Student: The target is a group I intron endonuclease from Kurthia, with this sequence: MDHRKELKEQYKEIKIEAGIYTITNTQSGDVYVGELNNLKRLNGIQFQLKTNTHNIKKLQADWNELGEGGFKFEVIEVIKQPETGYFDMKKELEKRQLHWIEQLSPAYNA

The starting binder is a nanobody: QVQLVETGGGLVQPGGSLRLSCTASGFNVKFKGMNWVRQAPGKGLEWLSGISPLVGRTSYADSVKGRFTISRDNAKNTLYLQMNSLQPDDTAVYFCARSGRSGLSRDLRRFGYWGQGTQVTVSS

Predicted complex (target, then binder):
């Protein structure tokens, strides 16, 4: 195994990526736009829906009716952090989430 | 500036086929609900088909189900309507329209942007 490729893959696996994601009801086309400062936590969002503990009531109700197979999770933007200078990830996530809410007019965010 | 331009209309014999195109500018068709609507001579507007943002869930009016197919090409920013088995009562001006909401909507009052329309005439 190429040692450089192995190190690159290990670095990639521990990299924390922040971003914007969507949950789409595949029957209605209704969308929820969310943000996470670590996109690996998408599994936790799915767990909330599976356990009836997600805070968006209409999304939870639709999930309970249709099941996991009725929804698609998609990462629509990974936040690029500048190499130098001040960077506020929380504010950038808020800005990008608002952008995608404007673009998609998502029914579950209303 | 949002614009929608329909092309592909024309004269076709009964039983024939036609494909309409709607080229969008000023927005990405992937992120908006897109629809086809027609107006036959002397009639009101009739919603025909829609495609939802992202996953692209499609829906059809009963009058065209099985004969018409909506699709989109996100790379070309273009919406299509494939129309098969055309009959004289399919004669109409055909419009593409953008809904302002996620999900599928048949509510024409909520379509904020419309093309100029393209004439389809089905005649022997």
């Amino acid at each position: 195994m190429d040692h450089r490729k192995e190190l690159k893959e290990q670095y990639k696996e521990i990299k924390i990526e922040a971003g914007i994601y969507t949950i789409t009801n595949t029957q209605s086309g209704d969308v929820y736009v969310g943000e996470l400062n670590n996109l690996k936590r998408l599994n936790g969002i799915q767990f909330q829906l599976k356990t009836n503990t997600h805070n968006i009531k209409k999304l939870q109700a639709d999930w309970n009716e249709l099941g996991e197979g009725g929804f698609k999770f998609e990462v629509i933007e990974v936040i690029k952090q500048p190499e130098t200078g001040y960077f506020d990830m929380k504010k950038e996530l808020e800005k990008r989430q608002l952008h995608w809410i404007e673009q998609l007019s998502p029914a579950y965010n209303a | 500036q949002v614009q929608l331009v329909e092309t592909g209309g024309g004269l076709v014999q009964p039983g024939g086929s036609l494909r309409l195109s709607c080229t969008a500018s000023g927005f990405n068709v992937k992120f908006k609900g897109m629809n086809w609507v027609r107006q036959a001579p002397g009639k009101g507007l009739e919603w025909l088909s829609g495609i939802s943002p992202l996953v692209g869930r499609t829906s059809y009016a009963d009058s065209v189900k099985g004969r018409f197919t909506i699709s989109r090409d996100n790379a070309k920013n273009t919406l299509y309507l494939q129309m098969n088995s055309l009959q004289p009562d399919d004669t109409a001006v055909y419009f593409c329209a953008r809904s302002g909401r996620s999900g599928l909507s048949r509510d024409l009052r909520r379509f904020g942007y419309w093309g100029q329309g393209t004439q389809v005439t089905v005649s022997s």

Where does it sit?

Tutor: Its site takes in the target's strands around Thr22, Thr24, Val31 and Lys72, the loop from Thr26 to Ser28, and the helix carrying Trp100, Gln103 and Leu104, along with the residues just beyond. All the structures and binding outcomes we discuss are computed, not measured. Numbering runs sequentially along each chain, without an antibody scheme.

Student: With the start as our working design, what does p.Leu54Phe/p.Gly103His do?

Tutor: It comes out far behind in the prediction. Leu54 in CDR2 normally rests against target Thr22 and Val31, while Gly103 in CDR3 shares a backbone hydrogen bond with target Gly29. The variant has no reliable placement. Either larger side chain could cause crowding, but their effects cannot be separated.

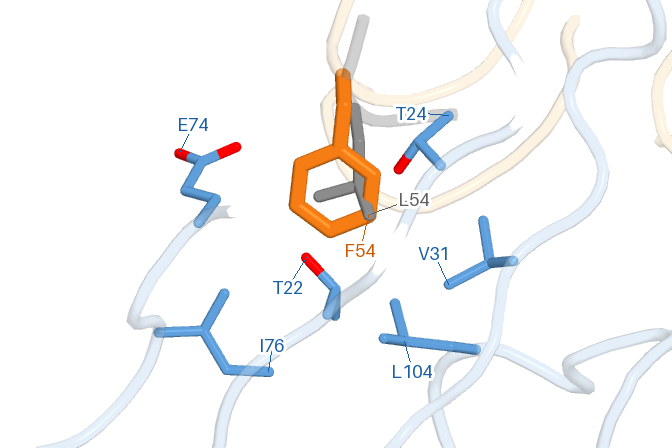
The p.Leu54Phe edit, with the old side chain gray, the new one orange, and target residues including Thr22, Val31 and Leu104 blue. Throughout, dashed lines are the polar contacts of just the one model drawn; the description keeps to bonds found in a majority of the models.

Student: What about p.Leu54Glu?

Tutor: The modelled interface deteriorates sharply, and no dependable pose remains. Leucine offers a nonpolar surface to target Thr22 and Val31. Glutamate would put a charge there, near target Glu74, which is probably costly.

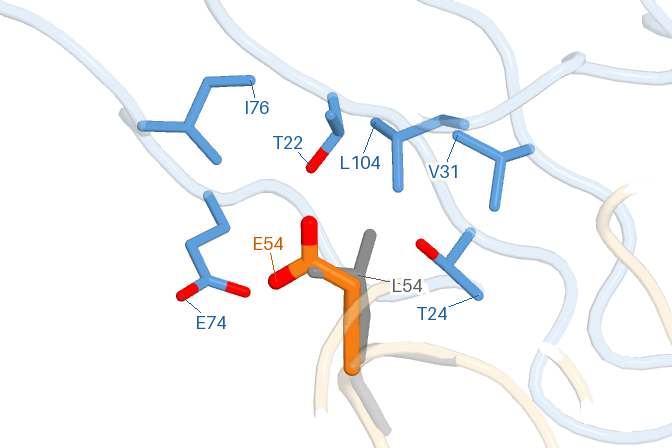
The p.Leu54Glu variant overlaid on the earlier pose, near target Thr22, Val31 and Glu74.

Student: How does p.Ser102Ile fare?

Tutor: It falls behind in the prediction. Ser102 in CDR3 touches target Val31 and hydrogen bonds to the backbone of target Leu104, Ser105 and Ala107. With isoleucine the pose is uncertain, plausibly because a branched group with no hydroxyl suits this polar niche poorly.

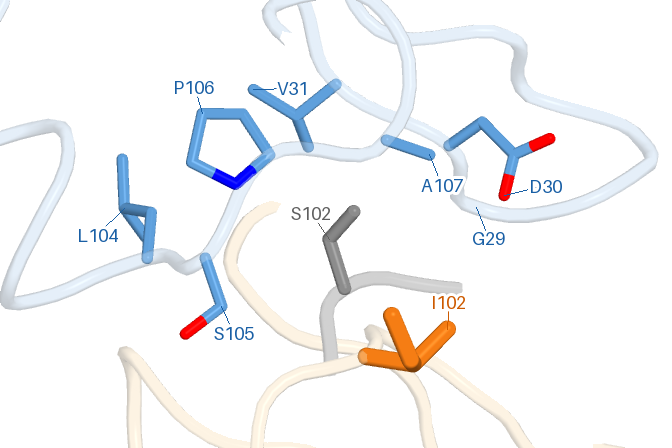
The p.Ser102Ile variant overlaid on the earlier pose, beside target Val31, Ser105 and Ala107.

Student: And p.Ser102Asp/p.Leu104Asp?

Tutor: The prediction is about level, so the working design stays. Ser102's contacts disappear, as does the backbone bond from binder Leu104 to target Ser28, and neither aspartate finds a lasting partner. Binder Gly100 also loses its bond to target Ser105. New contacts may compensate: binder Phe31 reaches target Ile76, and binder Arg57 touches target Ser28 and bonds to its backbone.

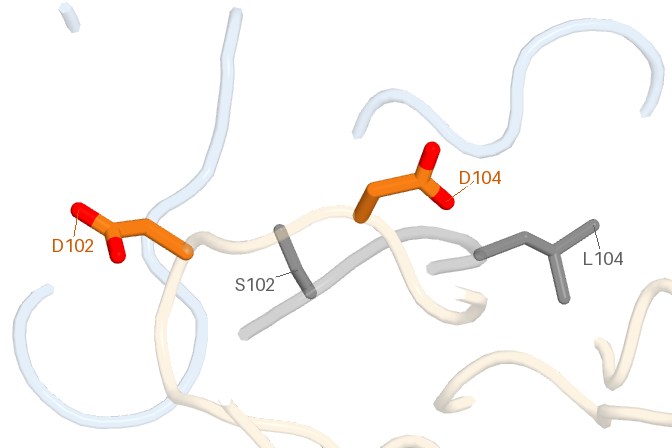
The p.Ser102Asp/p.Leu104Asp edits, with the old binder overlaid on the new pose and no target residue close enough to draw.

Student: What happens with p.Phe31Gly/p.Ser102Gly?

Tutor: This variant lands far behind in the prediction and cannot be placed with confidence. It removes both the CDR1 ring that lies against target Trp100 and Leu104 and the serine hydroxyl near the target backbone. Glycine also loosens loops, so either edit could be responsible.

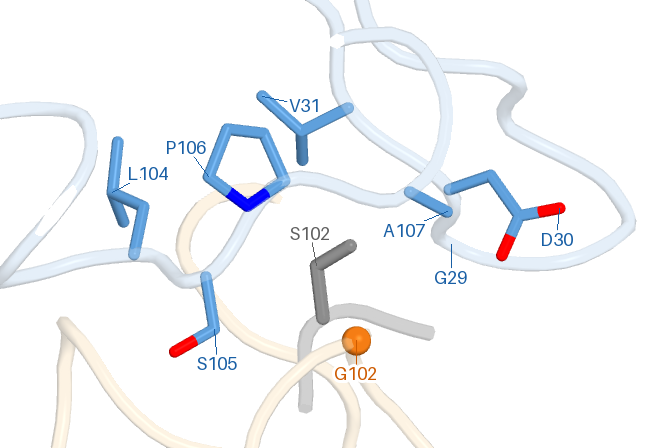
The p.Ser102Gly edit overlaid on the earlier pose, with target Val31, Ser105 and Ala107.

Student: Does p.Val55Gln change anything?

Tutor: The modelled interface holds about steady, and the edit is not kept. Valine touches target Thr24 and Lys72, whereas glutamine retains only Thr24. Elsewhere, gains and losses seem to cancel: for instance, binder Lys32 gains a hydrogen bond to target Ser105, while binder Leu54 loses touch with target Val31.

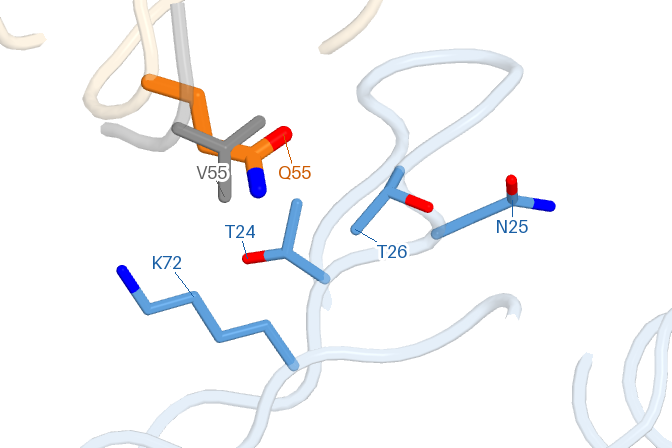
The p.Val55Gln edit beside target Thr24 and Lys72.

Student: What does p.Ser102Phe give?

Tutor: A large deterioration of the modelled interface, with no trustworthy pose. A phenyl ring cannot reproduce serine's side-chain hydrogen bonds, and it is probably too large for the space between target Val31 and Ala107.

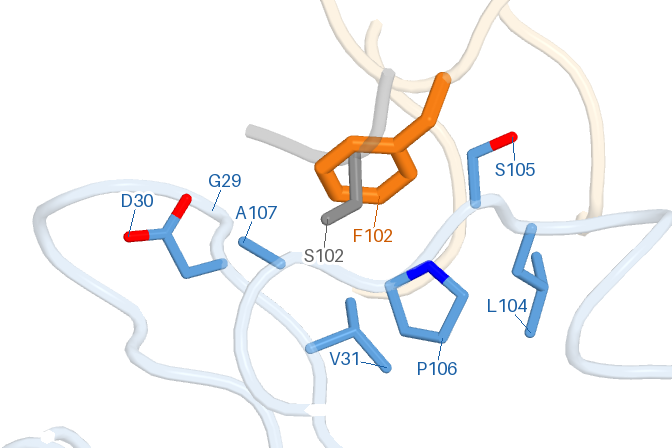
The p.Ser102Phe edit among target Val31, Ser105 and Ala107.

Student: How about p.Gly100His?

Tutor: It roughly ties in the prediction and is left out. Binder position 100 bonds to target Ser105 through its backbone, which histidine does just as glycine does. Binder Ser102 loses its bond to the backbone of that same serine, at little apparent cost.

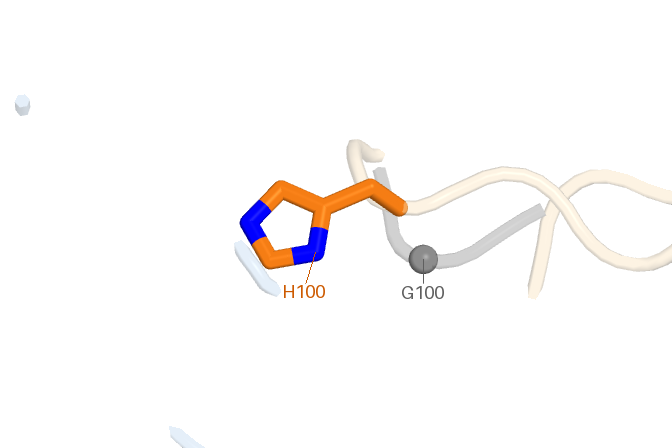
The p.Gly100His edit, with no target residue near enough to show.

Student: And p.Leu54Ile?

Tutor: It comes out far behind in the prediction. Leucine's contacts with target Thr22 and Val31 give way to an unresolved pose. Isoleucine is equally large and similarly nonpolar but branches closer to the backbone, which suggests that shape matters here.

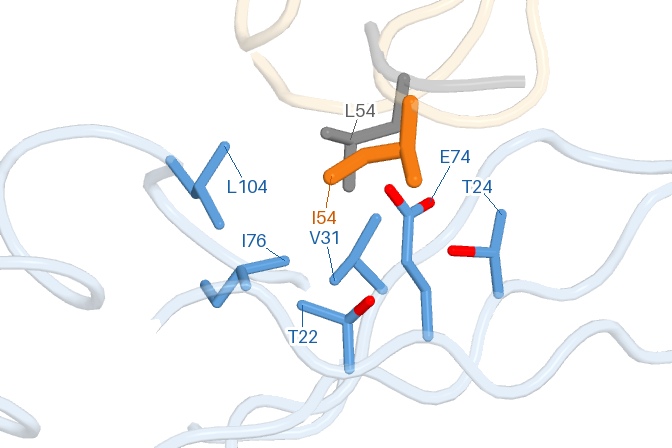
The p.Leu54Ile edit near target Thr22, Val31 and Ile76.

Student: What is the result of p.Arg57Ser?

Tutor: The modelled interface improves greatly, and this becomes the working design. Arginine in CDR2 lies against target Gln27 and bonds to its backbone, while serine bonds to the backbone of target Thr26 instead. Binder Lys32 gains hydrogen bonds to target Ser105 and the Glu102 backbone, and binder Ser102 gains one to the target Val31 backbone. The shorter side chain may let the whole nanobody settle more snugly.

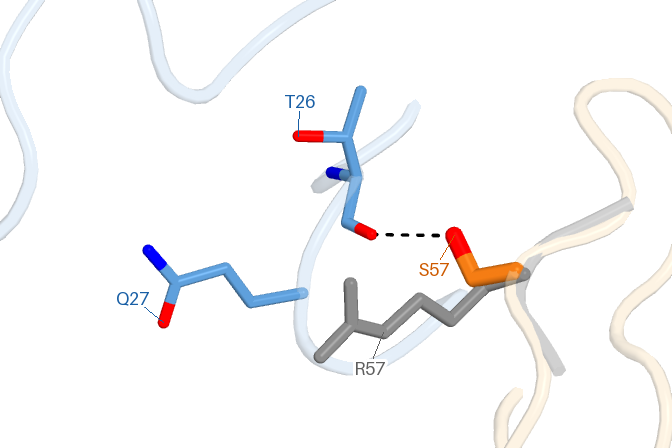
The p.Arg57Ser edit beside target Thr26 and Gln27.

Student: On that background, what does p.Gly100Leu do?

Tutor: It comes out ahead in the prediction and is carried forward. The backbone bond to target Ser105 persists, and binder Phe31 gains contact with target Gln103. The leucine side chain has no target partner, so the contacts do not fully explain the gain. It might steady CDR3 in a way that histidine, on the earlier background, does not.

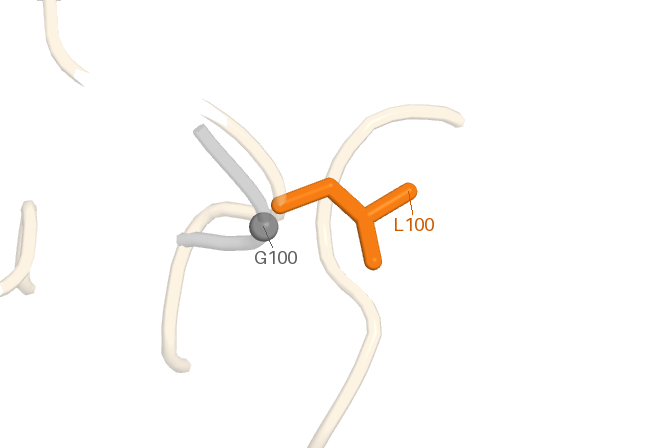
The p.Gly100Leu edit, with no target residue within drawing range.

Student: What about p.Phe31Gln?

Tutor: The modelled interface deteriorates. Phenylalanine spans Trp100, Gln103 and Leu104 on the target helix. Glutamine keeps the latter two but loses Trp100, suggesting that the contact between the aromatic side chains is valuable.

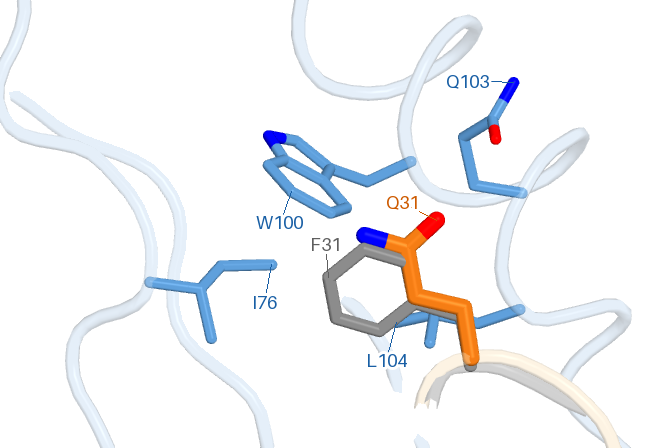
The p.Phe31Gln edit facing target Trp100, Gln103 and Leu104.

Student: How does p.Leu54Tyr compare?

Tutor: It trails far behind in the prediction, without a credible pose. In the working design, Leu54 nestles against target Thr22, Val31 and Leu104. Tyrosine's long, rigid side chain probably cannot fit that space.

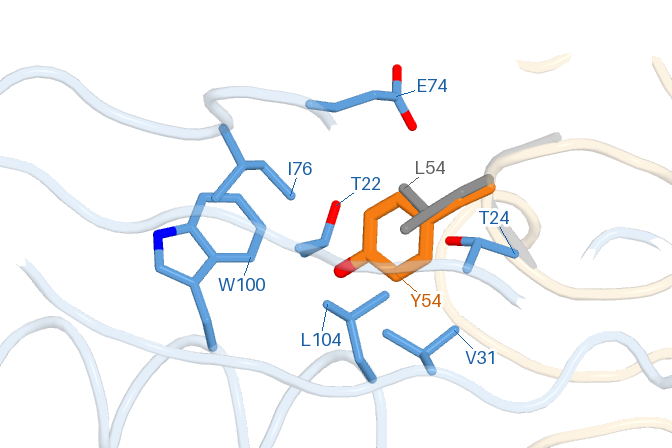
The p.Leu54Tyr variant overlaid on the earlier pose, near target Thr22, Val31 and Leu104.

Student: And p.Ser102Asp by itself?

Tutor: It comes out behind in the prediction. Aspartate keeps serine's hydrogen bonds to the backbone of target Val31, Ser105 and Ala107 and touches more of the niche, but brings its negative charge close to target Asp30. Binder Phe31 and Lys32 also lose some helix contacts. Repulsion is a plausible cause; in the earlier paired variant, which ties, this aspartate makes no lasting target contact.

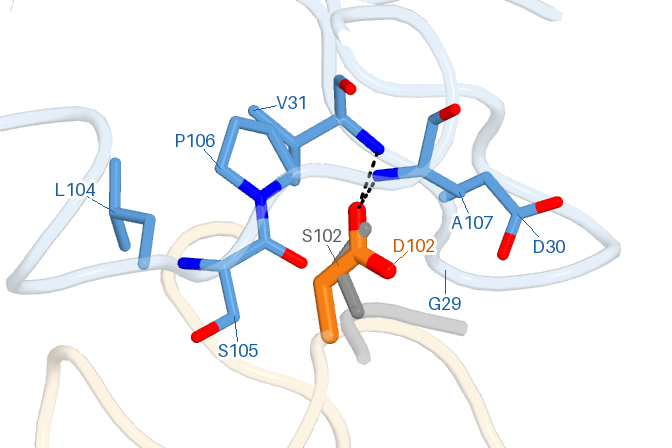
The p.Ser102Asp edit among target Asp30, Val31, Ser105 and Ala107.

Student: What does p.Ser102Met do?

Tutor: The modelled interface deteriorates severely, leaving no convincing placement. Methionine is flexible, but it is probably still too long, and it lacks serine's hydroxyl for bonding to the backbone of target Val31 and Ala107.

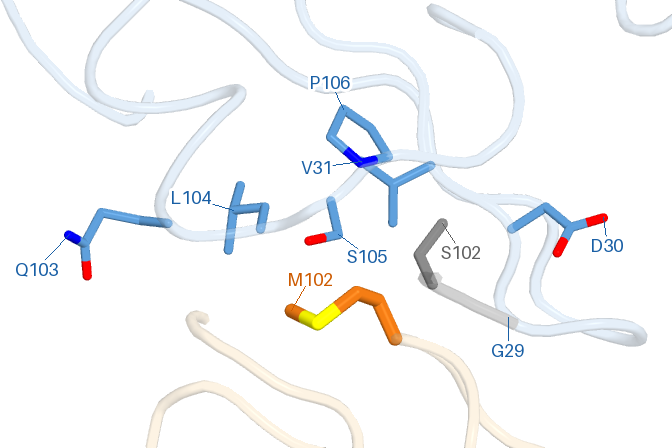
The p.Ser102Met edit near target Asp30, Val31 and Ser105.

Student: How does p.Lys30Leu/p.Ser57Thr fare?

Tutor: It moves ahead in the prediction, and both edits join the working design. Threonine preserves serine's bond to the target Thr26 backbone while adding a methyl group. Binder position 30 has no lasting target contact as either lysine or leucine. The contacts do not explain the gain, and neither edit can be credited alone.

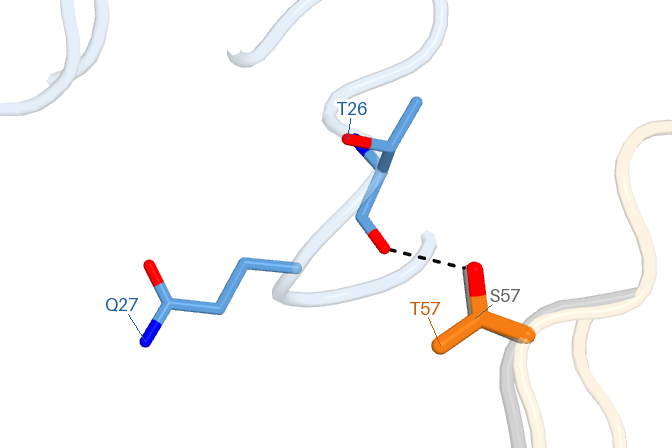
The p.Ser57Thr edit beside target Thr26 and Gln27.

Student: What about p.Lys32Trp/p.Pro53Tyr?

Tutor: That variant drops far behind in the prediction, and its pose is unreliable. Lys32 lies along target Gln103 and bonds to target Ser105 and the backbone of Glu102 and Gln103, while Pro53 only grazes target Gly29 and Leu104. Losing lysine's amino group, well suited to carbonyls at a helix end, could be the cause, as could the bulk of either new ring.

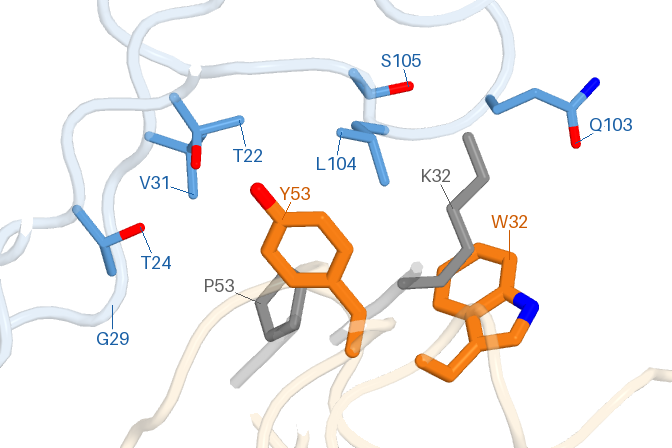
The p.Lys32Trp/p.Pro53Tyr edits with target Gly29, Gln103, Leu104 and Ser105.

Student: And p.Thr57Leu/p.Gly103Ile?

Tutor: The modelled interface deteriorates greatly, and no clear pose emerges. Thr57 normally bonds to the target Thr26 backbone, and Gly103 uses its own backbone to bond to target Asp30. Leucine removes a hydroxyl, and isoleucine may crowd or strain CDR3, but their shares are unknown.

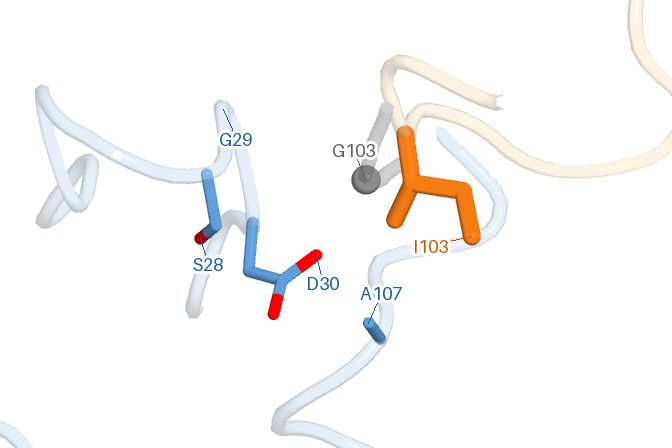
The p.Gly103Ile edit near target Ser28, Gly29 and Asp30.

Student: What happens with p.Leu54Thr?

Tutor: It comes out far behind in the prediction. Leucine sits against target Thr22 and Leu104, whereas threonine only brushes Thr24 and Leu104. Binder Lys32 and Val55 also stop resting against target Gln103 and Lys72, respectively. Threonine seems too short and polar to fill this patch.

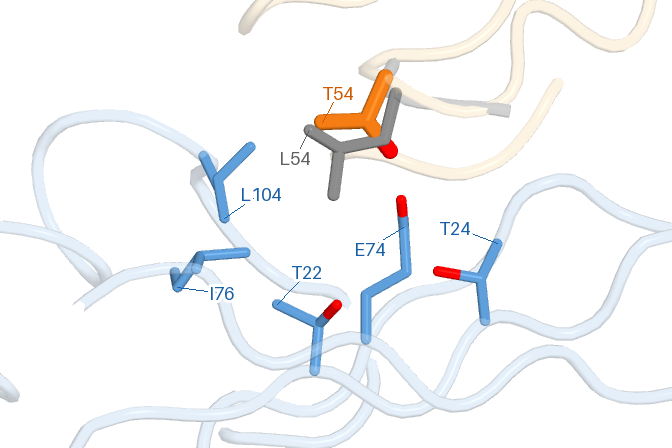
The p.Leu54Thr edit near target Thr22, Thr24 and Leu104.

Student: Which design ranks best overall?

Tutor: The one carrying p.Lys30Leu/p.Arg57Thr/p.Gly100Leu. It is far ahead of the start in the prediction, with a confidently modelled interface. Its sequence is: QVQLVETGGGLVQPGGSLRLSCTASGFNVLFKGMNWVRQAPGKGLEWLSGISPLVGTTSYADSVKGRFTISRDNAKNTLYLQMNSLQPDDTAVYFCARSLRSGLSRDLRRFGYWGQGTQVTVSS

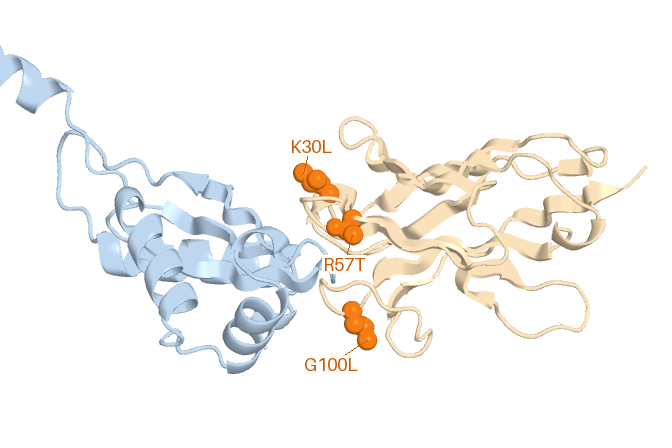
The whole final complex, with the target pale blue, the binder pale orange, and side chains that differ from the start as orange spheres.

Student: So what does this target want from a binder?

Tutor: The predictions favor closely fitted nonpolar contacts alongside hydrogen bonds to the target backbone. In CDR1, that means an aromatic Phe31 against target Trp100, with Lys32 bonding to the helix end, although no variant isolates the lysine. In CDR2, they favor leucine specifically at 54, against target Thr22 and Leu104, and a small hydroxyl side chain at 57, beside target Thr26. Position 55 accepts valine or glutamine.

In CDR3, they favor leucine at 100 and a small, uncharged serine at 102, while binder Gly103 and Leu104 make backbone bonds to target Asp30 and Ser28. The changes to avoid, by these predictions, are rings, charge or branching near the backbone at 54, a long arginine at 57, and bulk at 102 or a negative charge there that sits beside target Asp30.